# Shaping an antibody Fv against a Nitrososphaera monooxygenase

An aspartate in a surface loop marks this site on the antibiotic biosynthesis monooxygenase from Nitrososphaera. The starting antibody Fv meets it with light-chain asparagines and a lysine, while the heavy chain lies against a nearby helix. All structures and binding outcomes here are computed by a model, and none has been measured.

Target: MALADQLVEKRALLEGMVFVAIADIELKKGKEEEFKKWFLQSNRVLARQDGFIARKLLKSPNGSQHRIMVIMESKEAFAKMHTTSEHAKLHTEALAFMARPPKISAYDSVS

Starting Fv: VH: EVKLEESGGGLVQPGGSMKLSCVASGFNFEYYTMNWVRQSPEKGLDWVAEIWSKVFNYVTHYAESVKGRFTISRDDSKNSVYLQMNNLRPEDTGIYYCTPKATDPSYWGQGTLVTVSA VL: DVVMTQTPLSLPVSLGDQASISCRSSQSLLFRNGNNDLHWFLQKPGQSPKLLIYKASNRASGVPERFSGSGSGTDFTLKISRVEAEDLGVYFCSQGKRSPQTFGGGTKLEIK

Modelled complex:
């Protein structure tokens, strides 16, 4: 890929408003590695959803707290994703790893 | 089978108030953002308001033309969404539909007619 | 808000004609995955709108093959290859990519 083409592609990936949802989660003891494997596979399923950009599993550098960050092209796309059978199935599977239901907060990008 | 049943419309004078109801079935209502959309001969289909699901703390948004006059609400235990309309104007006349925000956008009820006339 | 512009507003046809309706959006409706969040509805007289085409080009269940959708980004077209009497009514495009959902002004398909 020529340098000019790489710069145009990178600029396109950085442009546009996004919607970000963050889920605070608590994993059951001993389930972290199995959850990470499941999480990577679940991203492949969700990547087909309209407006999906990225989904990351985060861990506190100073503790055991995990968060899931979901980045979508719009809040509309995020809301619609929640109504699909694929998401419902994955949500049910995710809950089996968790000690309690996740807490979700959401953000529009401002820049 | 998905069903959406709007009710509560009728004739009202300008400045009056009215509350619309919509009862939904055949889908997991509590996961859906719900809309009110209205239709008139002059303006066609016109989005009115939305209310998000419990996961999003029931956040609401309104069309500029109805802000401060209309209030959308929901009761997940009754699979119902409501639209309280105050200080009604003739331009609010139309058929009001409730619709789920879904990847399958095929679901419409029969609507309920609101007529605002002196 | 995303502005949806539909043309023509009225489309008189003879039965058996091809009909073509245009819809333009003020912002791109294209997701990164290649799908467009653009939908077409038909409202027959006295009825609620019914879905014809979803995501620009996919026919809804039970919709005849004479209906087809095309386009991407900001420009979309609905075609009816051979108009039948049951096709008469008002056609709307709509977008759901950005809140609020918005609709085209409608195209009345009628017999001339």
């Amino acid at each position: 890929m020529a340098l000019a083409d790489q710069l145009v592609e990178k600029r396109a990936l950085l442009e546009g408003m996004v919607f970000v949802a963050i889920a605070d989660i608590e994993l059951k003891k001993g389930k972290e590695e199995e959850f990470k494997k499941w999480f990577l596979q679940s991203n492949r399923v969700l990547a087909r959803q309209d407006g999906f950009i990225a989904r990351k599993l985060l861990k506190s550098p100073n503790g055991s707290q995990h968060r899931i960050m979901v980045i979508m092209e719009s809040k509309e796309a995020f809301a619609k994703m929640h109504t699909t059978s694929e998401h419902a199935k994955l949500h049910t599977e995710a809950l089996a790893f968790m000690a309690r239901p996740p807490k979700i907060s959401a953000y529009d990008s401002v820049s | 089978e998905v069903k959406l049943e709007e009710s509560g419309g009728g004739l009202v004078q300008p400045g009056g108030s009215m509350k619309l109801s919509c009862v939904a079935s055949g889908f997991n209502f509590e996961y859906y953002t719900m809309n009110w959309v209205r239709q008139s001969p002059e303006k066609g289909l016109d989005w009115v308001a939305e209310i998000w699901s419990k996961v999003f703390n029931y956040v609401t948004h309104y069309a500029e033309s109805v802000k401060g006059r209309f209030t959308i609400s929901r009761d997940d235990s009754k699979n119902s969404v409501y639209l309280q309309m105050n200080n009604l104007r003739p331009e609010d006349t139309g058929i009001y539909y409730c619709t789920p925000k879904a990847t399958d956008p095929s679901y419409w009820g029969q609507g309920t007619l609101v007529t605002v006339s002196a | 808000d995303v502005v949806m512009t539909q043309t023509p507003l009225s489309l008189p046809v003879s039965l058996g004609d091809q009909a073509s309706i245009s819809c333009r959006s003020s912002q791109s409706l294209l997701f990164r995955n290649g799908n467009n969040d653009l939908h077409w509805f038909l409202q027959k007289p006295g009825q609620s709108p019914k879905l014809l085409i979803y995501k620009a080009s996919n026919r809804a269940s039970g919709v005849p093959e004479r209906f087809s959708g095309s386009g991407s980004g900001t420009d979309f077209t609905l075609k009816i290859s051979r108009v039948e009497a049951e096709d008469l009514g008002v056609y709307f495009c709509s977008q759901g990519k950005r809140s609020p959902q918005t609709f085209g002004g409608g195209t009345k398909l009628e017999i001339k």

Numbering is sequential along each chain. Each mutant is built on, and compared with, the template: the best design so far.

## Mutant 1

Light-chain Ser99Gly is predicted to improve binding. The CDR-L3 serine only grazes target Glu76, whereas glycine hydrogen-bonds to it through the backbone, perhaps because the loop can bend more freely. Light-chain Arg98 also reaches the backbone of target Met17. Although target Lys80 loses its contacts with heavy-chain Lys101 and light-chain Asp37 and Gly96, this mutant becomes the template.

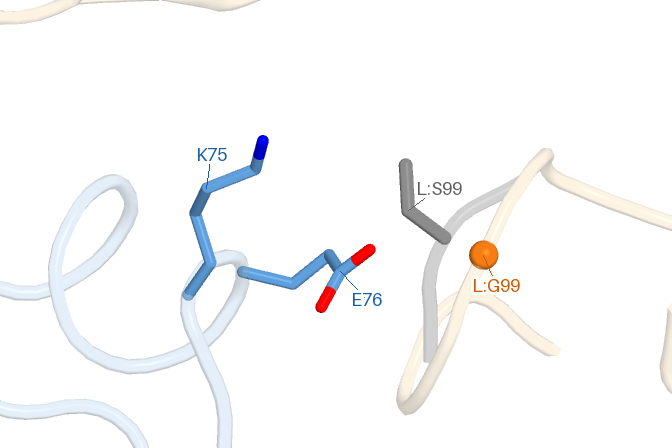
Light-chain Ser99Gly near target Lys75 and Glu76, with the old side chain gray, the new one orange and target residues blue. These views use one predicted model apiece and draw its polar contacts as dashes; some don't hold up in repeat predictions, and the text doesn't count them.

## Mutant 2

With light-chain Phe31Arg, the Fv is predicted to bind far more weakly. The CDR-L1 phenylalanine rests against target Asp50, Gly51 and Glu73, and the mutant has no reliable placement. Arginine looks a natural partner for those acids, but the patch seems to favor a flat, nonpolar ring over a complementary charge. Phenylalanine stays.

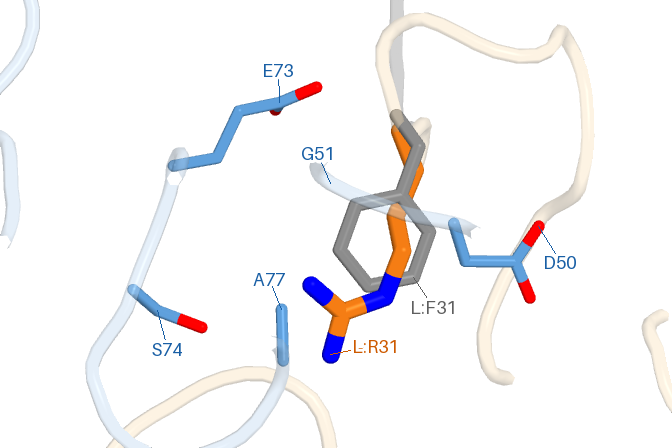
Light-chain Phe31Arg, overlaid on the template pose, near target Asp50, Gly51 and Glu73.

## Mutant 3

Light-chain Asn33Lys is predicted to destabilize the complex severely. This CDR-L1 asparagine hydrogen-bonds to target Asp50; with lysine, the model finds no convincing complex. A short amide probably fits a spacing that the long, flexible cation cannot, so the template keeps it.

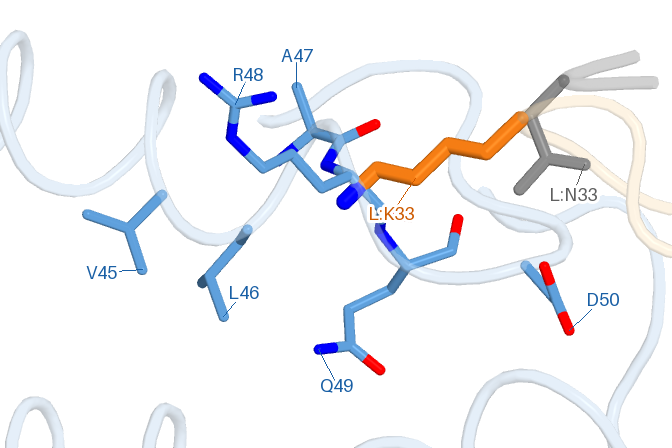
Light-chain Asn33Lys, overlaid on the template pose, near target Arg48, Gln49 and Asp50.

## Mutant 4

Heavy-chain Lys101His with light-chain Phe31Lys + Asn35Ala + Gly99Leu is predicted to bind much worse, and is dropped with its pose unresolved. In the template, heavy-chain Lys101 forms a salt bridge with target Glu76, which light-chain Gly99 also holds, while light-chain Phe31 and Asn35 engage target Asp50. Disturbing both acidic sites at once may be too much, though no single substitution can be blamed.

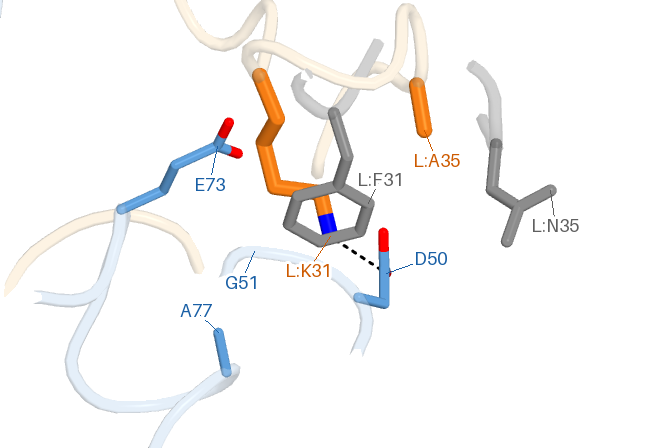
Light-chain Phe31Lys + Asn35Ala near target Asp50, Gly51 and Glu73.

## Mutant 5

Combining heavy-chain Tyr32Pro + Thr103Pro with light-chain Arg32Tyr + Asn33His is predicted to impair binding greatly. No dependable pose emerges, and the template stands. The heavy-chain pair normally contacts target Thr83 and Lys80; the light-chain pair contacts target Leu13, Ile53, Glu73 and Asp50. The prolines could distort CDR-H1 and CDR-H3, and the new rings could crowd CDR-L1.

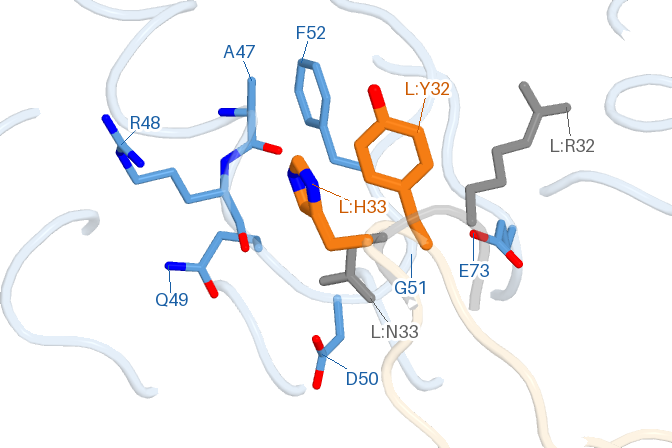
Light-chain Arg32Tyr + Asn33His, overlaid on the template pose, near target Asp50, Gly51 and Glu73.

## Mutant 6

Heavy-chain Tyr31His + Phe56Tyr with light-chain Phe31Val + Lys55Tyr is predicted to bind far worse, leaving the docking uncertain and the template unchanged. The light-chain substitutions remove the ring over target Gly51 and a CDR-L2 salt bridge to target Asp50. The heavy-chain ones put more polar groups against target Thr83, Phe78 and Ala79. Any of these could contribute.

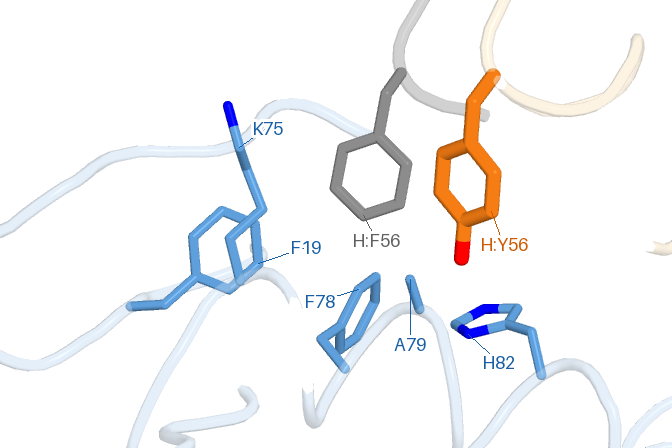
Heavy-chain Phe56Tyr, overlaid on the template pose, near target Phe78, Ala79 and His82.

## Mutant 7

For heavy-chain Phe56Asp with light-chain Arg32Tyr + Lys97Asn + Arg98Phe, the complex is predicted to be strongly destabilized. The model cannot place this mutant with confidence, and it is discarded. The replaced light-chain residues are all basic and all contact target Glu73, with Lys97 supplying a salt bridge. Stripping that charge while setting a carboxylate against hydrophobic target Phe78 is plausibly costly on both sides.

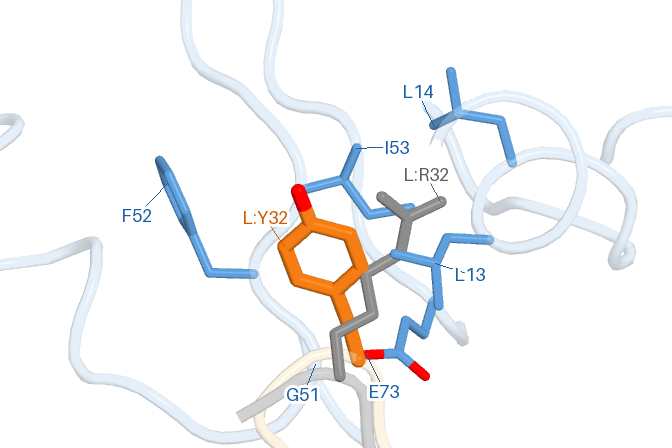
Light-chain Arg32Tyr, overlaid on the template pose, near target Leu13, Ile53 and Glu73.

## Mutant 8

Heavy-chain Tyr31Arg + Thr103Arg with light-chain Phe31Trp + Asn35Leu is predicted to bind more weakly, and is not kept. The tryptophan preserves the ring contacts and adds target Ala77, and heavy-chain Arg31 still lies against target Thr83. However, light-chain Leu35 gives up the hydrogen bond to target Asp50, and heavy-chain Arg103 the one to target Lys80. These losses may outweigh the restored links from light-chain Asp37 and Gly96 to that lysine.

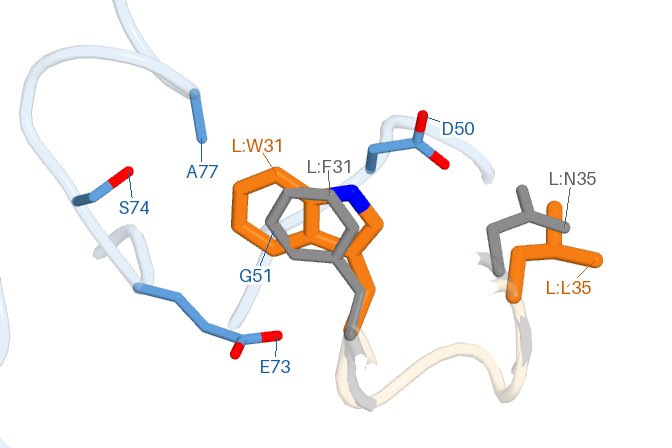
Light-chain Phe31Trp + Asn35Leu near target Asp50, Glu73 and Ala77.

## Mutant 9

Heavy-chain Tyr31Trp + Ala102Ile with light-chain Leu30Asn + Phe31Lys is predicted to impair binding sharply. It yields no trustworthy pose and is set aside. Heavy-chain Ala102 and light-chain Leu30 have little target contact to lose, while heavy-chain Tyr31 meets target Thr83. Suspicion falls on light-chain Phe31Lys, which echoes the cation in mutant 2, but it is not tested alone.

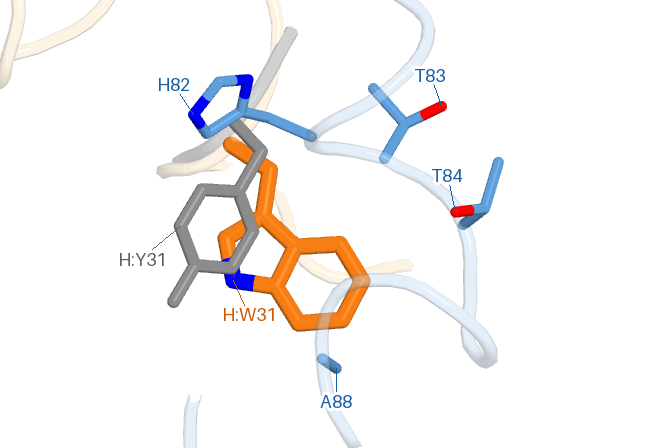
Heavy-chain Tyr31Trp, overlaid on the template pose, near target His82, Thr83 and Ala88.

## Mutant 10

Heavy-chain Tyr31Lys + Thr33Val + Phe56Leu is predicted to bind more tightly. In CDR-H2, the leucine keeps target Phe78 and exchanges Ala79 for His82, suggesting that an aliphatic side chain can serve this hydrophobic patch. In CDR-H1, the lysine reaches target Ala88 as well as Thr83, while the valine, like the threonine, only brushes target Ala79.

Light-chain Asp37 regains its salt bridge to target Lys80, and heavy-chain Lys101 moves onto that lysine from target Glu76. The credit cannot be divided, and the whole set enters the template.

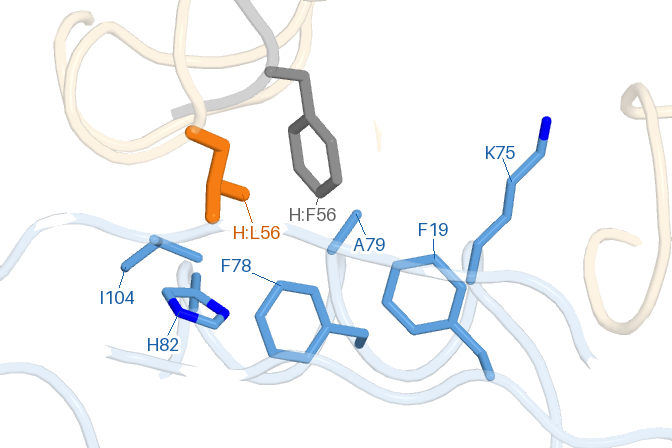
Heavy-chain Phe56Leu near target Phe78, Ala79 and His82.

## Mutant 11

Heavy-chain Thr103Tyr is predicted to leave binding about the same. The CDR-H3 threonine rests on target Lys80; tyrosine spreads onto target Asp50, Met81 and Thr84 too, and hydrogen-bonds to the Asp50 backbone. The contacts do not explain why this larger footprint brings no gain. Threonine is retained.

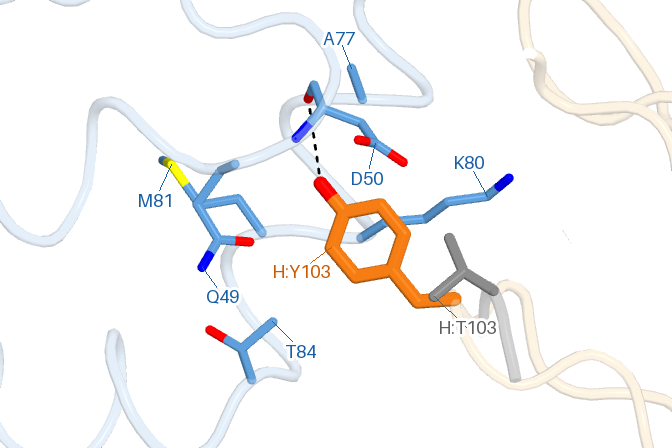
Heavy-chain Thr103Tyr near target Asp50, Lys80, Met81 and Thr84.

## Mutant 12

Predicted binding hardly changes with heavy-chain Lys101Arg + Pro105Glu and light-chain Leu30Gln, so the template stands. The CDR-H3 arginine leans on target Glu76 instead of Lys80, a seemingly better charge match, but light-chain Asp37 and Gly96 lose hold of target Lys80. These effects may cancel. The other substituted positions have little or no target contact, before or after.

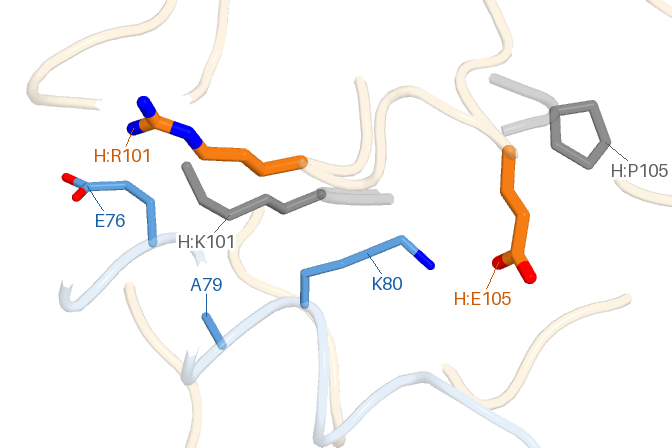
Heavy-chain Lys101Arg + Pro105Glu with target Glu76, Ala79 and Lys80.

## Mutant 13

Heavy-chain Tyr32Asn with light-chain Phe31Leu + Arg98Met + Gly99Phe is predicted to bind much worse and goes no further. The asparagine still meets target Thr83, but the light chain loses ground. Its Leu31 misses target Gly51 and Ala77, its Met98 drops the bond to the target Glu73 backbone, and its Phe99 trades the bond to target Glu76 for packing on Lys75. Light-chain Lys97 also loses its salt bridge to target Glu73. Greasy side chains appear to be poor replacements for this polar network.

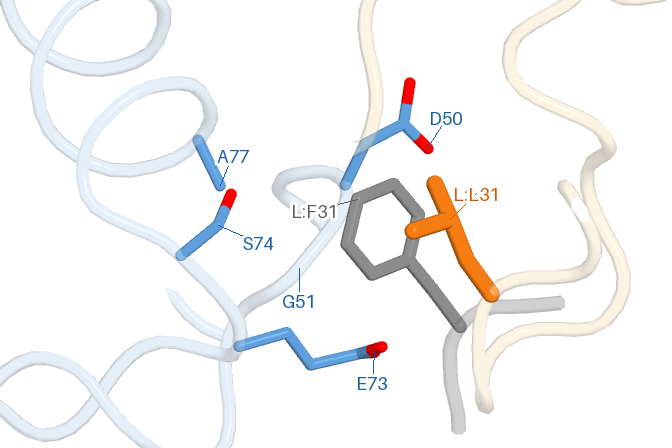
Light-chain Phe31Leu near target Asp50, Gly51, Glu73 and Ala77.

## Mutant 14

Heavy-chain Glu50Asp + Trp52Gln + Lys101Arg + Ala102Ser is predicted to stabilize the complex, and it becomes the template. The glutamine gives up most of the tryptophan's packing on target Lys75, Phe78 and Ala79, while heavy-chain Val55 gains target His82 and heavy-chain Leu56 gains target Lys75. Removing bulk may let CDR-H2 settle differently.

The arginine again moves to target Glu76, though it brought no net gain in mutant 12, and heavy-chain positions 50 and 102 make no lasting target contact. Target Lys80 loses some contacts and now sits near the like charge of light-chain Lys55, so the contacts explain the improvement only in part.

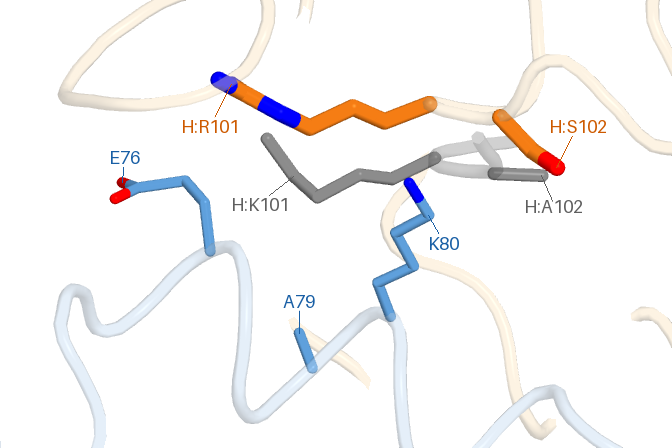
Heavy-chain Lys101Arg + Ala102Ser with target Glu76, Ala79 and Lys80.

## Mutant 15

Heavy-chain Tyr32Ser + Gln52Asn with light-chain Arg32Phe is predicted to bind worse. The phenylalanine keeps the arginine's contacts with target Ala12, Ile53 and Glu73 and adds Val8, but removes a positive charge beside the glutamate. The serine scarcely reaches target Thr83, and the asparagine remains marginal at target Ala79. Lost charge or thinner helix packing could be responsible; none of the substitutions is adopted.

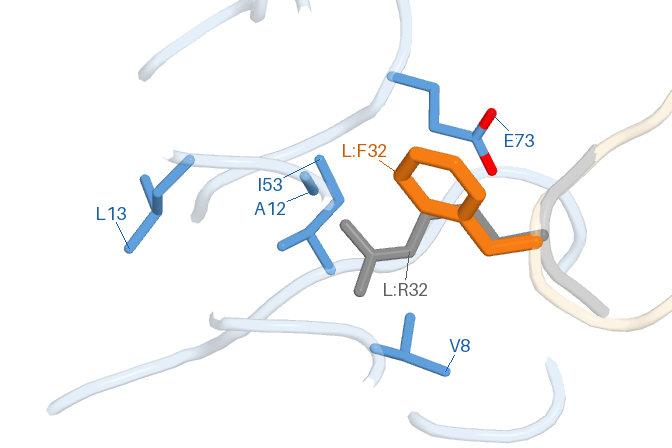
Light-chain Arg32Phe near target Val8, Ala12, Ile53 and Glu73.

## Mutant 16

Heavy-chain Val55Leu with light-chain Arg32Thr + Asn33Asp is predicted to bind far more weakly. The leucine keeps target Phe78 and His82, and the threonine hydrogen-bonds to target Glu73 but loses Ala12 and Ile53. The aspartate replaces hydrogen bonds to target Asp50 and the Arg48 backbone with a negative charge beside Asp50. That repulsion probably contributes, and the Fv shifts on the target. The template is unchanged.

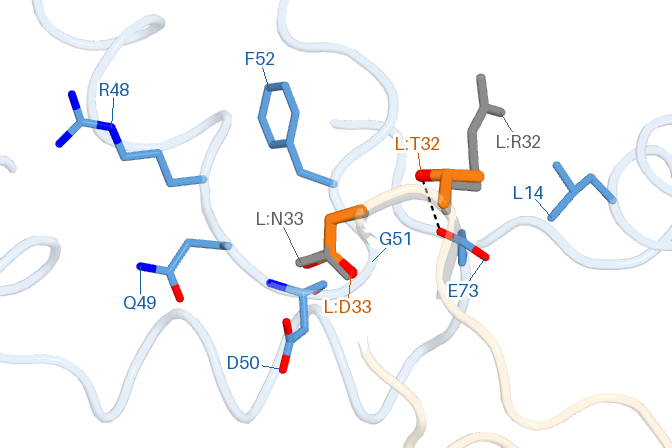
Light-chain Arg32Thr + Asn33Asp near target Arg48, Asp50 and Glu73.

## Mutant 17

Light-chain Phe31His is predicted to impair binding, so phenylalanine stays. Histidine adds hydrogen bonds to target Glu73 and the Gly51 backbone but no longer covers Ala77. Light-chain Lys97 loses its salt bridge to target Glu73, and heavy-chain Arg101 leaves target Glu76. A polar ring may compete with existing partners here, where a nonpolar one simply packs.

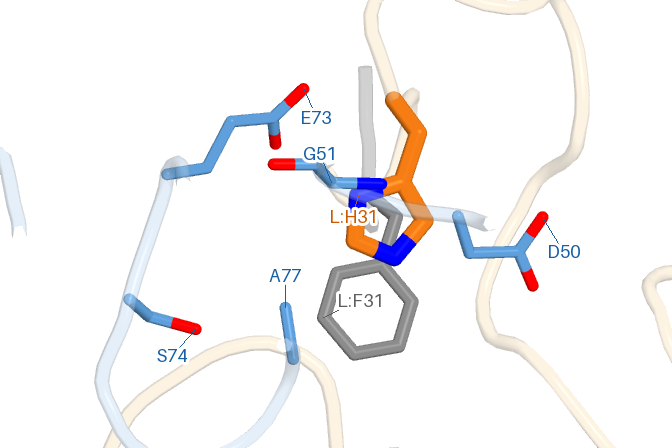
Light-chain Phe31His near target Gly51, Glu73 and Ala77.

## The resulting design

Mutant 14 is the best overall and is predicted to bind far better than the starting Fv, with a confidently modelled interface. It carries light-chain Ser99Gly and heavy-chain Tyr31Lys + Thr33Val + Glu50Asp + Trp52Gln + Phe56Leu + Lys101Arg + Ala102Ser.

Final Fv: VH: EVKLEESGGGLVQPGGSMKLSCVASGFNFEKYVMNWVRQSPEKGLDWVADIQSKVLNYVTHYAESVKGRFTISRDDSKNSVYLQMNNLRPEDTGIYYCTPRSTDPSYWGQGTLVTVSA VL: DVVMTQTPLSLPVSLGDQASISCRSSQSLLFRNGNNDLHWFLQKPGQSPKLLIYKASNRASGVPERFSGSGSGTDFTLKISRVEAEDLGVYFCSQGKRGPQTFGGGTKLEIK

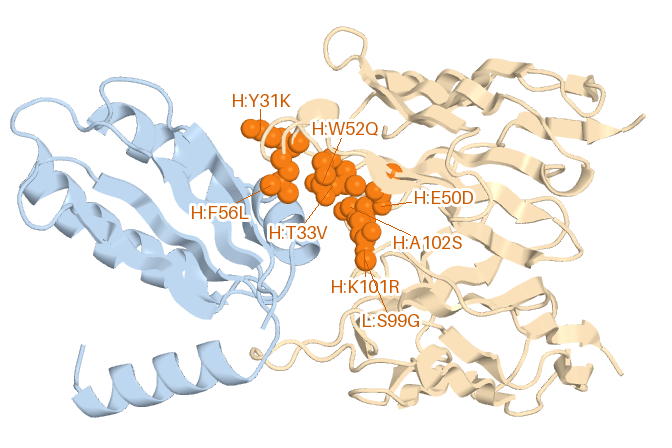
The whole final complex, with the target pale blue, the binder pale orange and side chains that differ from the start as orange spheres.

## What this target wants

The predictions favor a light chain fitted closely to the acidic loops. Target Asp50 is served by short amides at light-chain 33 and 35 and lysine at 55, and target Glu73 by basic residues at light-chain 32, 97 and 98. The clearest evidence, from single substitutions, supports light-chain Phe31 across target Asp50, Gly51 and Glu73, light-chain Asn33 beside Asp50, and light-chain Gly99 for a backbone bond to target Glu76.

Along the helix, the favored design sets aliphatic heavy-chain Val55 and Leu56 against target Phe78, heavy-chain Lys31 and Tyr32 against Thr83, heavy-chain Arg101 against Glu76, and light-chain Asp37 against Lys80. These preferences are less certain because none is tested alone.

The predictions disfavor cations or a polar ring at light-chain 31 and lysine at light-chain 33. On the evidence of combined mutants, they also disfavor an acid beside target Asp50, loss of positive charge around target Glu73, and bulk at light-chain 99. Extra contacts alone, as with tyrosine at heavy-chain 103, need not improve predicted binding.